# A minibinder against an Rrf2 family transcriptional regulator

The starting design was a 93-residue minibinder that laid a β-sheet against an Rrf2 family transcriptional regulator from Planctomycetia. All structures and binding outcomes described here came from computational prediction, not from measurement.

Target sequence: MKLTRSVSYAVGVLLNVAPSGPRQTMTAARISEGCEFPPRFLYRILRRLVDSGLLKGVSGPGGGYQLARPASKITLLQIVEAVEGEQKGSRLPPVCKGHAPAMRLVNAVCASAAKRFSDELSQVTLAKLSSANRSAKKKGSSAAAAKQKPKTARAGKKSRS

Starting binder sequence: MSDDFITIRLGDNLRLEVPADGSDPADISLDLDLPDGRAVFMFPDLDRDGRPVLLVVIRRADGSVTEFTRKPPDPVAAVLEAARAALAKAESQ

The sheet covered a target helix bearing R40, F41, Y43, R44, R47 and R48. Binder residues E17, D27 and D45 formed salt bridges with these arginines, while the binder's F41, F43 and V57 gathered around the target's Y43. On one side, binder F5 rested against the target's P38, R40 and F41. On the other, binder R60, D62, S64 and V65 met the target's glycine-rich loop from G60 to G63.

Each step mutated the best design so far, the incumbent, and was judged against it.

## Step 1: F5W and R60H

Following F5W and R60H, the complex was predicted to be about equally stable. In the binder's first strand, tryptophan covered the same target residues as phenylalanine had: P38, R40 and F41. In the fifth strand, histidine replaced arginine against the target's G60 and P61.

Nearby, binder G63 gained backbone hydrogen bonds with target A28 and A29, and binder S64 gained one to the backbone of target G62. These brought no evident advantage, and the starting design remained the incumbent.

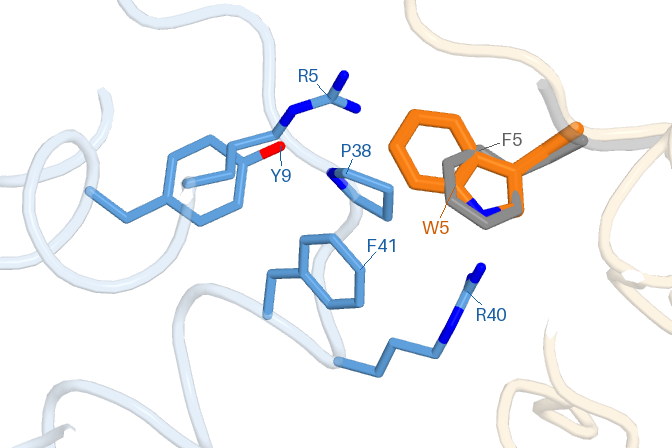
F5W beside target P38, R40 and F41, with the old side chain in gray, the new one in orange and target residues in blue. Each close-up shows one of several predicted models, with close polar atoms joined by dashes; the text goes by what most predictions agree on, which may be fewer bonds.

## Step 2: R48Y and R59A

Together, R48Y and R59A hurt predicted binding severely. The binder's R48, in a loop, had only grazed target D51, and its R59, in the fifth strand, had only grazed target Y43. The variant could not be placed reliably on the target and was discarded. Such marginal contacts did not explain so large a loss, and neither mutation could be blamed individually.

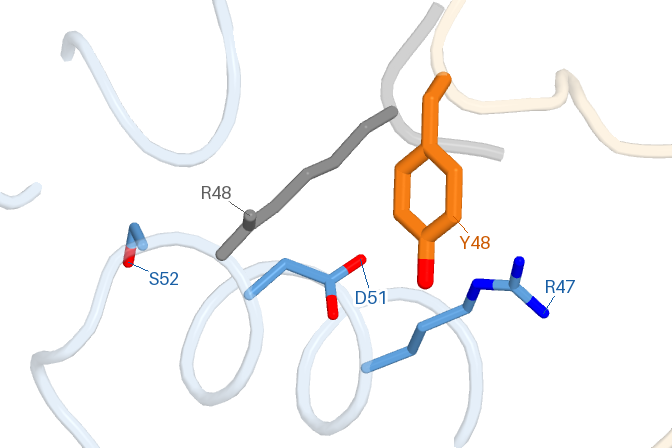
R48Y near target R47, D51 and S52.

## Step 3: L46Y and R48K

Where L46Y and R48K were made, modelled affinity was essentially preserved. Binder residue 46, in the fourth strand, hydrogen-bonded to target R47 through its backbone, which tyrosine did just as leucine had. The lysine at binder position 48 kept the positive charge and lay more closely against target D51. The pair was tolerated but was not carried forward.

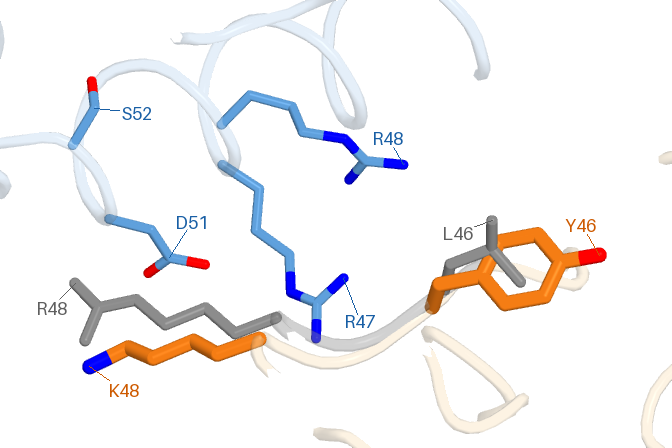
L46Y and R48K near target R47, R48, D51 and S52.

## Step 4: F43V

As a result of F43V, predicted affinity decreased sharply. The binder's F43 projected from the fourth strand into the middle of the interface, among target R40, Y43 and R44. An aromatic ring can lie against both a tyrosine and the long stems of arginines, and valine was probably too short to fill that space. No dependable binding arrangement emerged, so phenylalanine stayed.

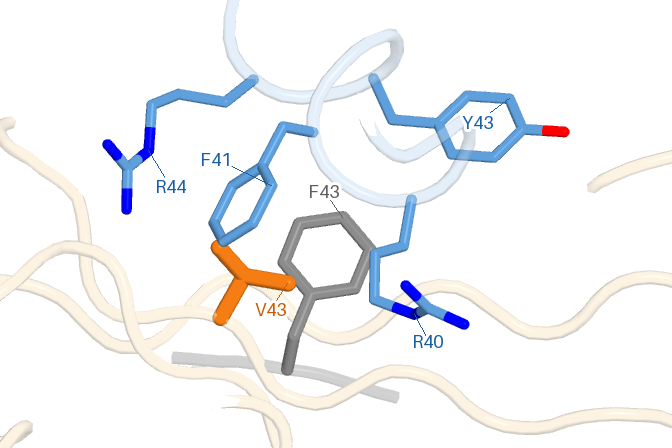
F43V among target R40, F41, Y43 and R44.

## Step 5: F5E

With F5E, predicted binding improved. The glutamate kept contact with target P38, gave up the phenylalanine's contact with target F41, and formed a salt bridge with target R40. Binder E17 lost its own bridge to that arginine, so R40 in effect changed partners.

Since the larger ring tried in step 1 had brought no apparent gain, the position seemed to benefit more from complementary charge than from aromatic surface. The F5E variant became the incumbent.

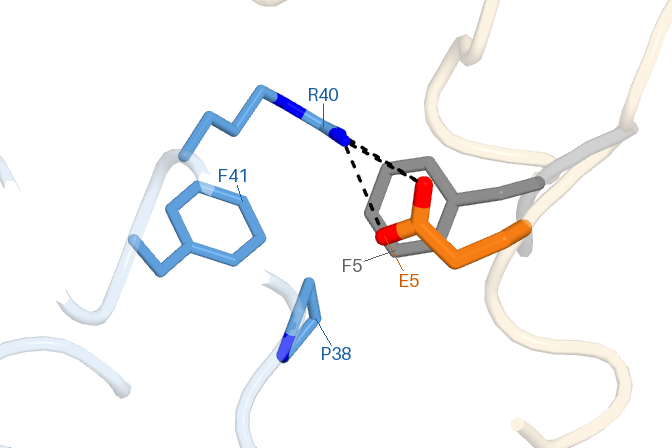
F5E beside target P38, R40 and F41.

## Step 6: E5F and A39S

Following E5F and A39S, the modelled complex was less stable. The restored phenylalanine again lay against target P38, R40 and F41, and the salt bridge to R40 passed back to binder E17. Binder position 39, in the fourth strand, made no consistent target contact as either alanine or serine.

The result agreed with step 5 in favoring glutamate, although a contribution from A39S could not be excluded. The incumbent kept E5 and A39.

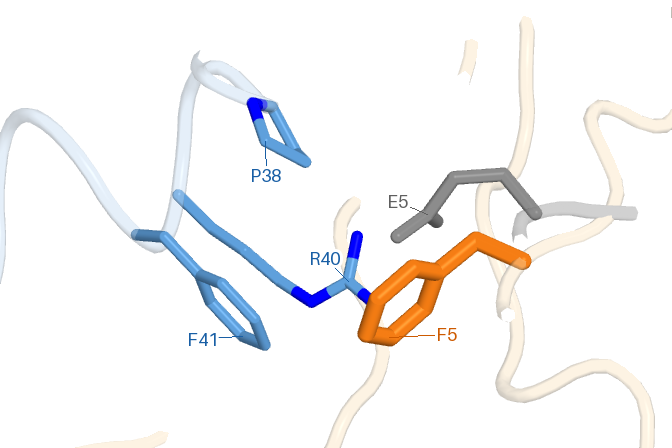
E5F beside target P38, R40 and F41.

## Step 7: A61Q

A61Q neither helped nor hurt predicted binding appreciably. This binder loop position had no lasting contact with the target before or after the mutation, so the longer, polar side chain apparently found nothing to engage. Alanine was retained.

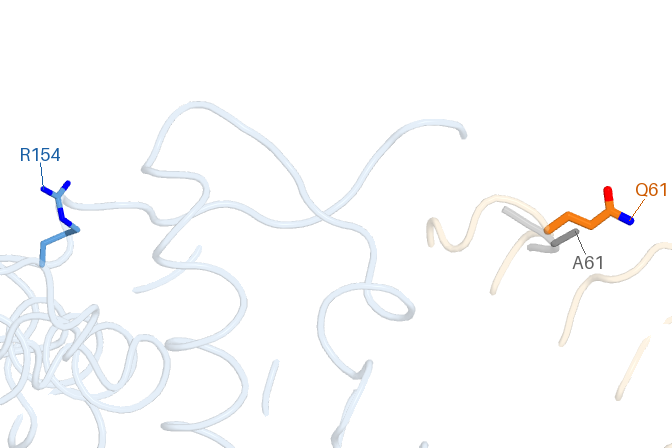
A61Q with target R154.

## Step 8: R59H

Where R59H was made, computed affinity fell steeply. Histidine, like arginine, only brushed target Y43, yet the binder shifted on the target and its neighboring R60 lost contact with target P61.

Both variants that replaced binder R59 had now fared very poorly, and this one isolated the position. The arginine's length or charge may have helped to hold the binder's own structure or orientation, though its slight target contact could not establish this. The mutation was dropped.

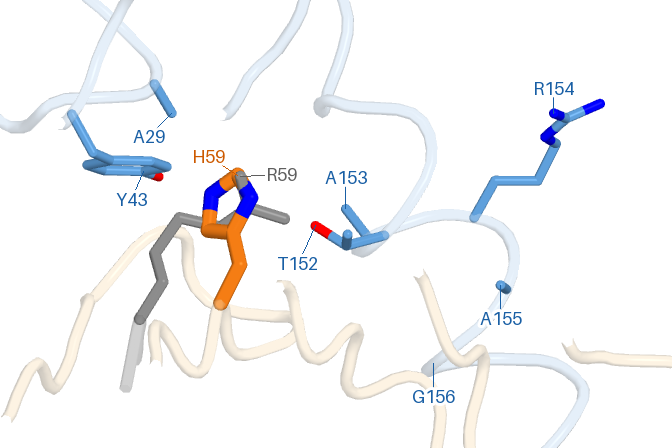
R59H with target A29, Y43 and the stretch from T152 to G156.

## Step 9: R38K and V65I

As a result of R38K and V65I, predicted affinity decreased greatly. Binder R38, in the fourth strand, had made no persistent target contact, whereas binder V65, in the sixth, had rested against target Y43 and Y65. Both mutations were chemically conservative, yet the variant had no trustworthy placement. The earlier contacts did not reveal why, and the incumbent stood.

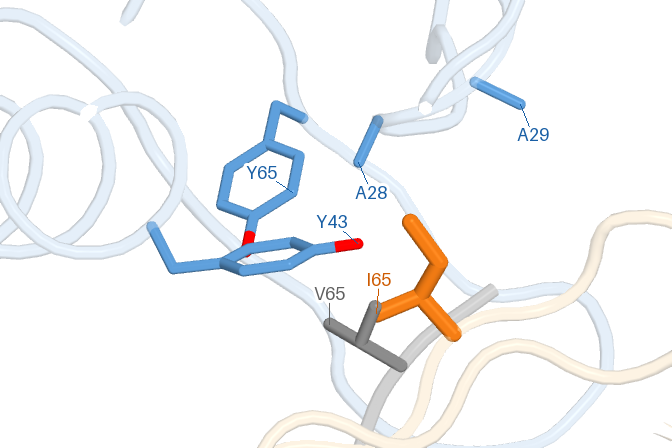
V65I near target A28, A29, Y43 and Y65, with the variant superimposed on the earlier design's pose.

## Step 10: P19Q and A61Q

With P19Q and A61Q, predicted binding suffered badly, and the binder's position on the target became uncertain. Binder P19, in the second strand, had lain just within reach of target R40, while A61 had no regular target partner.

Because A61Q alone had been neutral on the same incumbent, P19Q was the likelier cause. Proline restricts the backbone, and its removal may have loosened this part of the sheet. Neither mutation was kept.

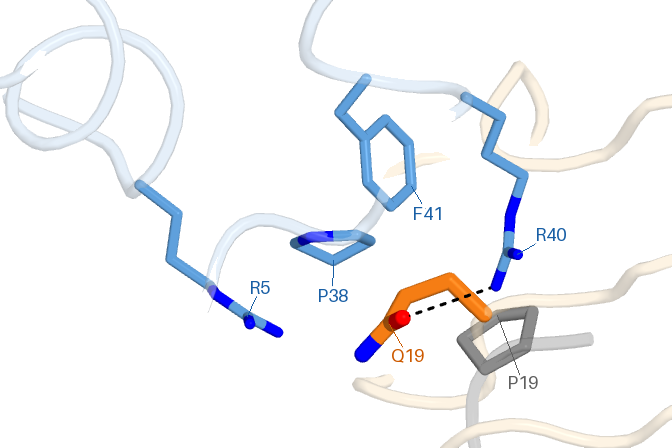
P19Q near target R5, P38, R40 and F41.

## Step 11: D47E and V65I

Following D47E and V65I, the complex was predicted to be more stable. The aspartate at binder position 47, in the fourth strand, had scarcely reached target R47. Glutamate, longer by a methylene group, formed a salt bridge with it. Binder I65 stayed against target Y43, though no longer against target Y65, and its backbone hydrogen-bonded with target S59 and G60.

Either mutation might have supplied the gain, and both entered the incumbent. Isoleucine was evidently acceptable here, which cast suspicion on R38K, or on that particular pairing, in step 9.

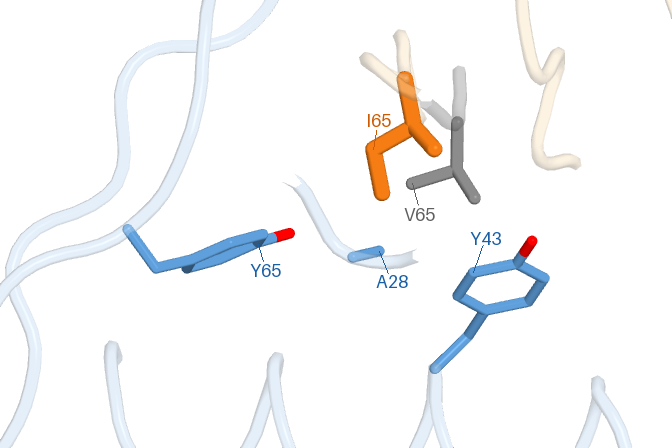
V65I beside target A28, Y43 and Y65.

## Step 12: F41M and V57I

F41M and V57I together hurt predicted binding severely, leaving no credible model of the complex. The binder's F41 had lain against target P39 and Y43, and its V57 had met the same tyrosine from the adjacent strand.

Methionine exchanged a flat ring for a flexible chain, and isoleucine added bulk. Either could have disturbed the fit around Y43, suggesting that shape mattered there as well as hydrophobicity. The pair was rejected.

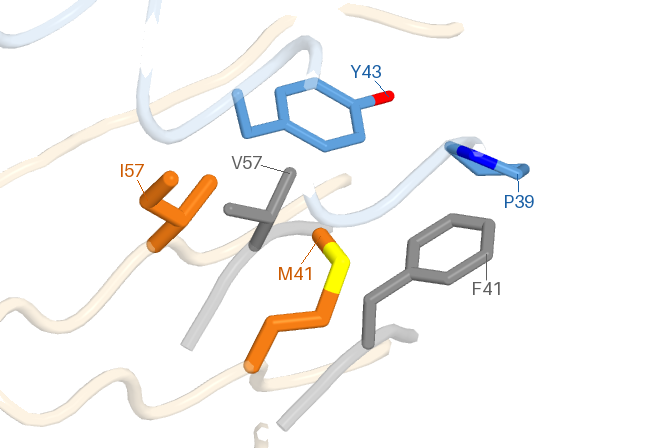
F41M and V57I beside target P39 and Y43.

## Step 13: P19Y

Where P19Y was made, modelled affinity dropped sharply. Proline had made only glancing contact with target R40, whereas tyrosine lay against both R40 and F41 of the target. However, binder E5 lost its contact with target P38.

The ring may have crowded E5, but the similar result with glutamine in step 10 pointed more simply to a need for proline's backbone constraint. P19 stayed.

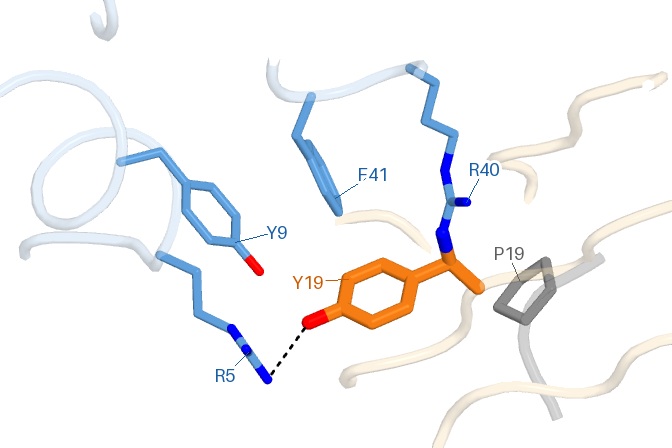
P19Y near target R5, Y9, R40 and F41.

## Step 14: L46T and R60F

As a result of L46T and R60F, predicted affinity increased. Threonine preserved the backbone hydrogen bond from binder position 46 to target R47. Phenylalanine took over the arginine's contacts with target G60 and P61, whose exposed backbone and proline ring offered a plausible seat for a flat, nonpolar side chain.

Nearby, binder G63 gained a backbone hydrogen bond with target A28, and binder I65 gained contact with target A28 and Y65. This suggested a closer fit at that edge, although the two mutations were never separated. Both were carried forward.

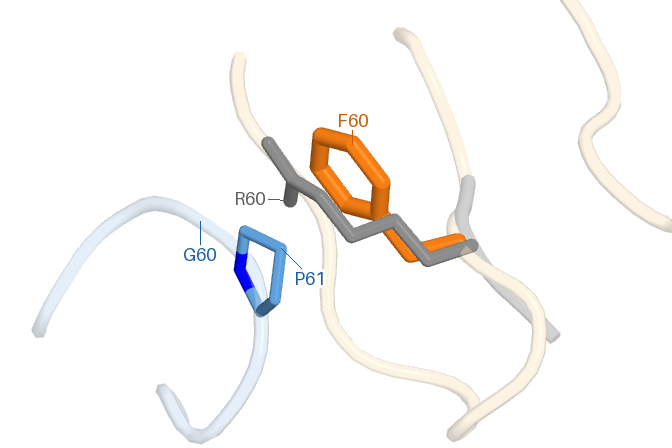
R60F beside target G60 and P61.

## Step 15: E17D

With E17D, predicted binding was largely unaffected. Binder E17, in the second strand, was by now only marginally in touch with target R40, and so was the shorter aspartate. A close approach of like charges between binder D3 and target E36 disappeared, without noticeable benefit. The incumbent retained E17.

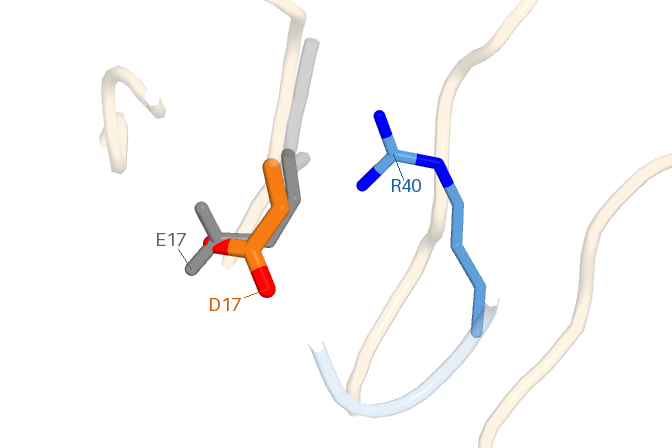
E17D near target R40.

## Step 16: D45Y and F60G

Following D45Y and F60G, the modelled complex was far less stable. Binder D45, in the fourth strand, had formed salt bridges with target R47 and R48. Tyrosine instead lay along target R44, R47 and R48 and hydrogen-bonded to target D51 and the backbone of R48. Glycine at binder position 60 lost the contacts with target G60 and P61.

Elsewhere, binder D27 gained contact with target F41 but lost its bridge to R40, binder T46 lost its hydrogen bond to target R47, and binder D3 no longer lay near target E36. The new contacts apparently could not replace the lost charge pairing and loop coverage, though each mutation's share was unknown. The variant was discarded.

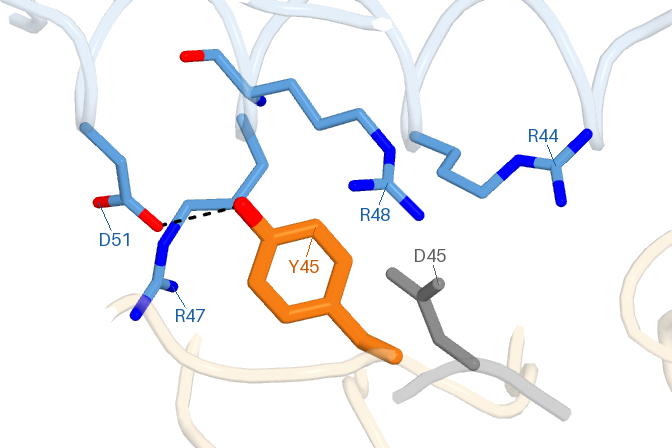
D45Y among target R44, R47, R48 and D51.

## The resulting design

The best design overall was that of step 14, carrying F5E, L46T, D47E, R60F and V65I. It was predicted to bind far better than the starting design, and its interface was modelled with confidence.

Final binder sequence: MSDDEITIRLGDNLRLEVPADGSDPADISLDLDLPDGRAVFMFPDTERDGRPVLLVVIRFADGSITEFTRKPPDPVAAVLEAARAALAKAESQ

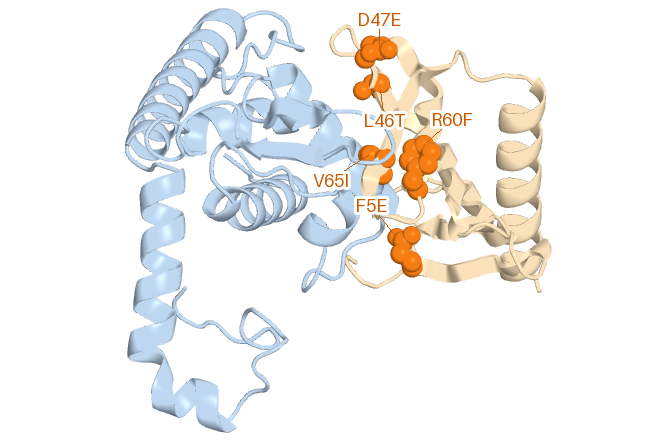
The whole final complex, with the target in pale blue, the binder in pale orange and side chains that differ from the start as orange spheres.

## What the target asked of a binder

The predictions favored acidic side chains facing the target's arginines: binder E5 for R40, D27 for R40 and R44, D45 for R47 and R48, and E47 for R47. Within this charged rim, they favored a closely fitted nonpolar center around target Y43, with aromatic rings at binder positions 41 and 43, valine at 57 and a branched side chain at 65. At the target's G60 and P61, the best design combined phenylalanine at binder position 60 with hydrogen bonds from the sixth strand to the target backbone. Binder position 46, which bonded through its backbone, accepted varied side chains.

The predictions argued against shrinking binder F43 and against replacing P19 or R59, however slight their target contacts. Less certainly, because the mutations came in pairs, they discouraged altering binder R38, reshaping F41 and V57, removing the charge at 45 or stripping the side chain from 60. Around this target's arginines, they generally favored well-placed negative charge over added aromatic bulk.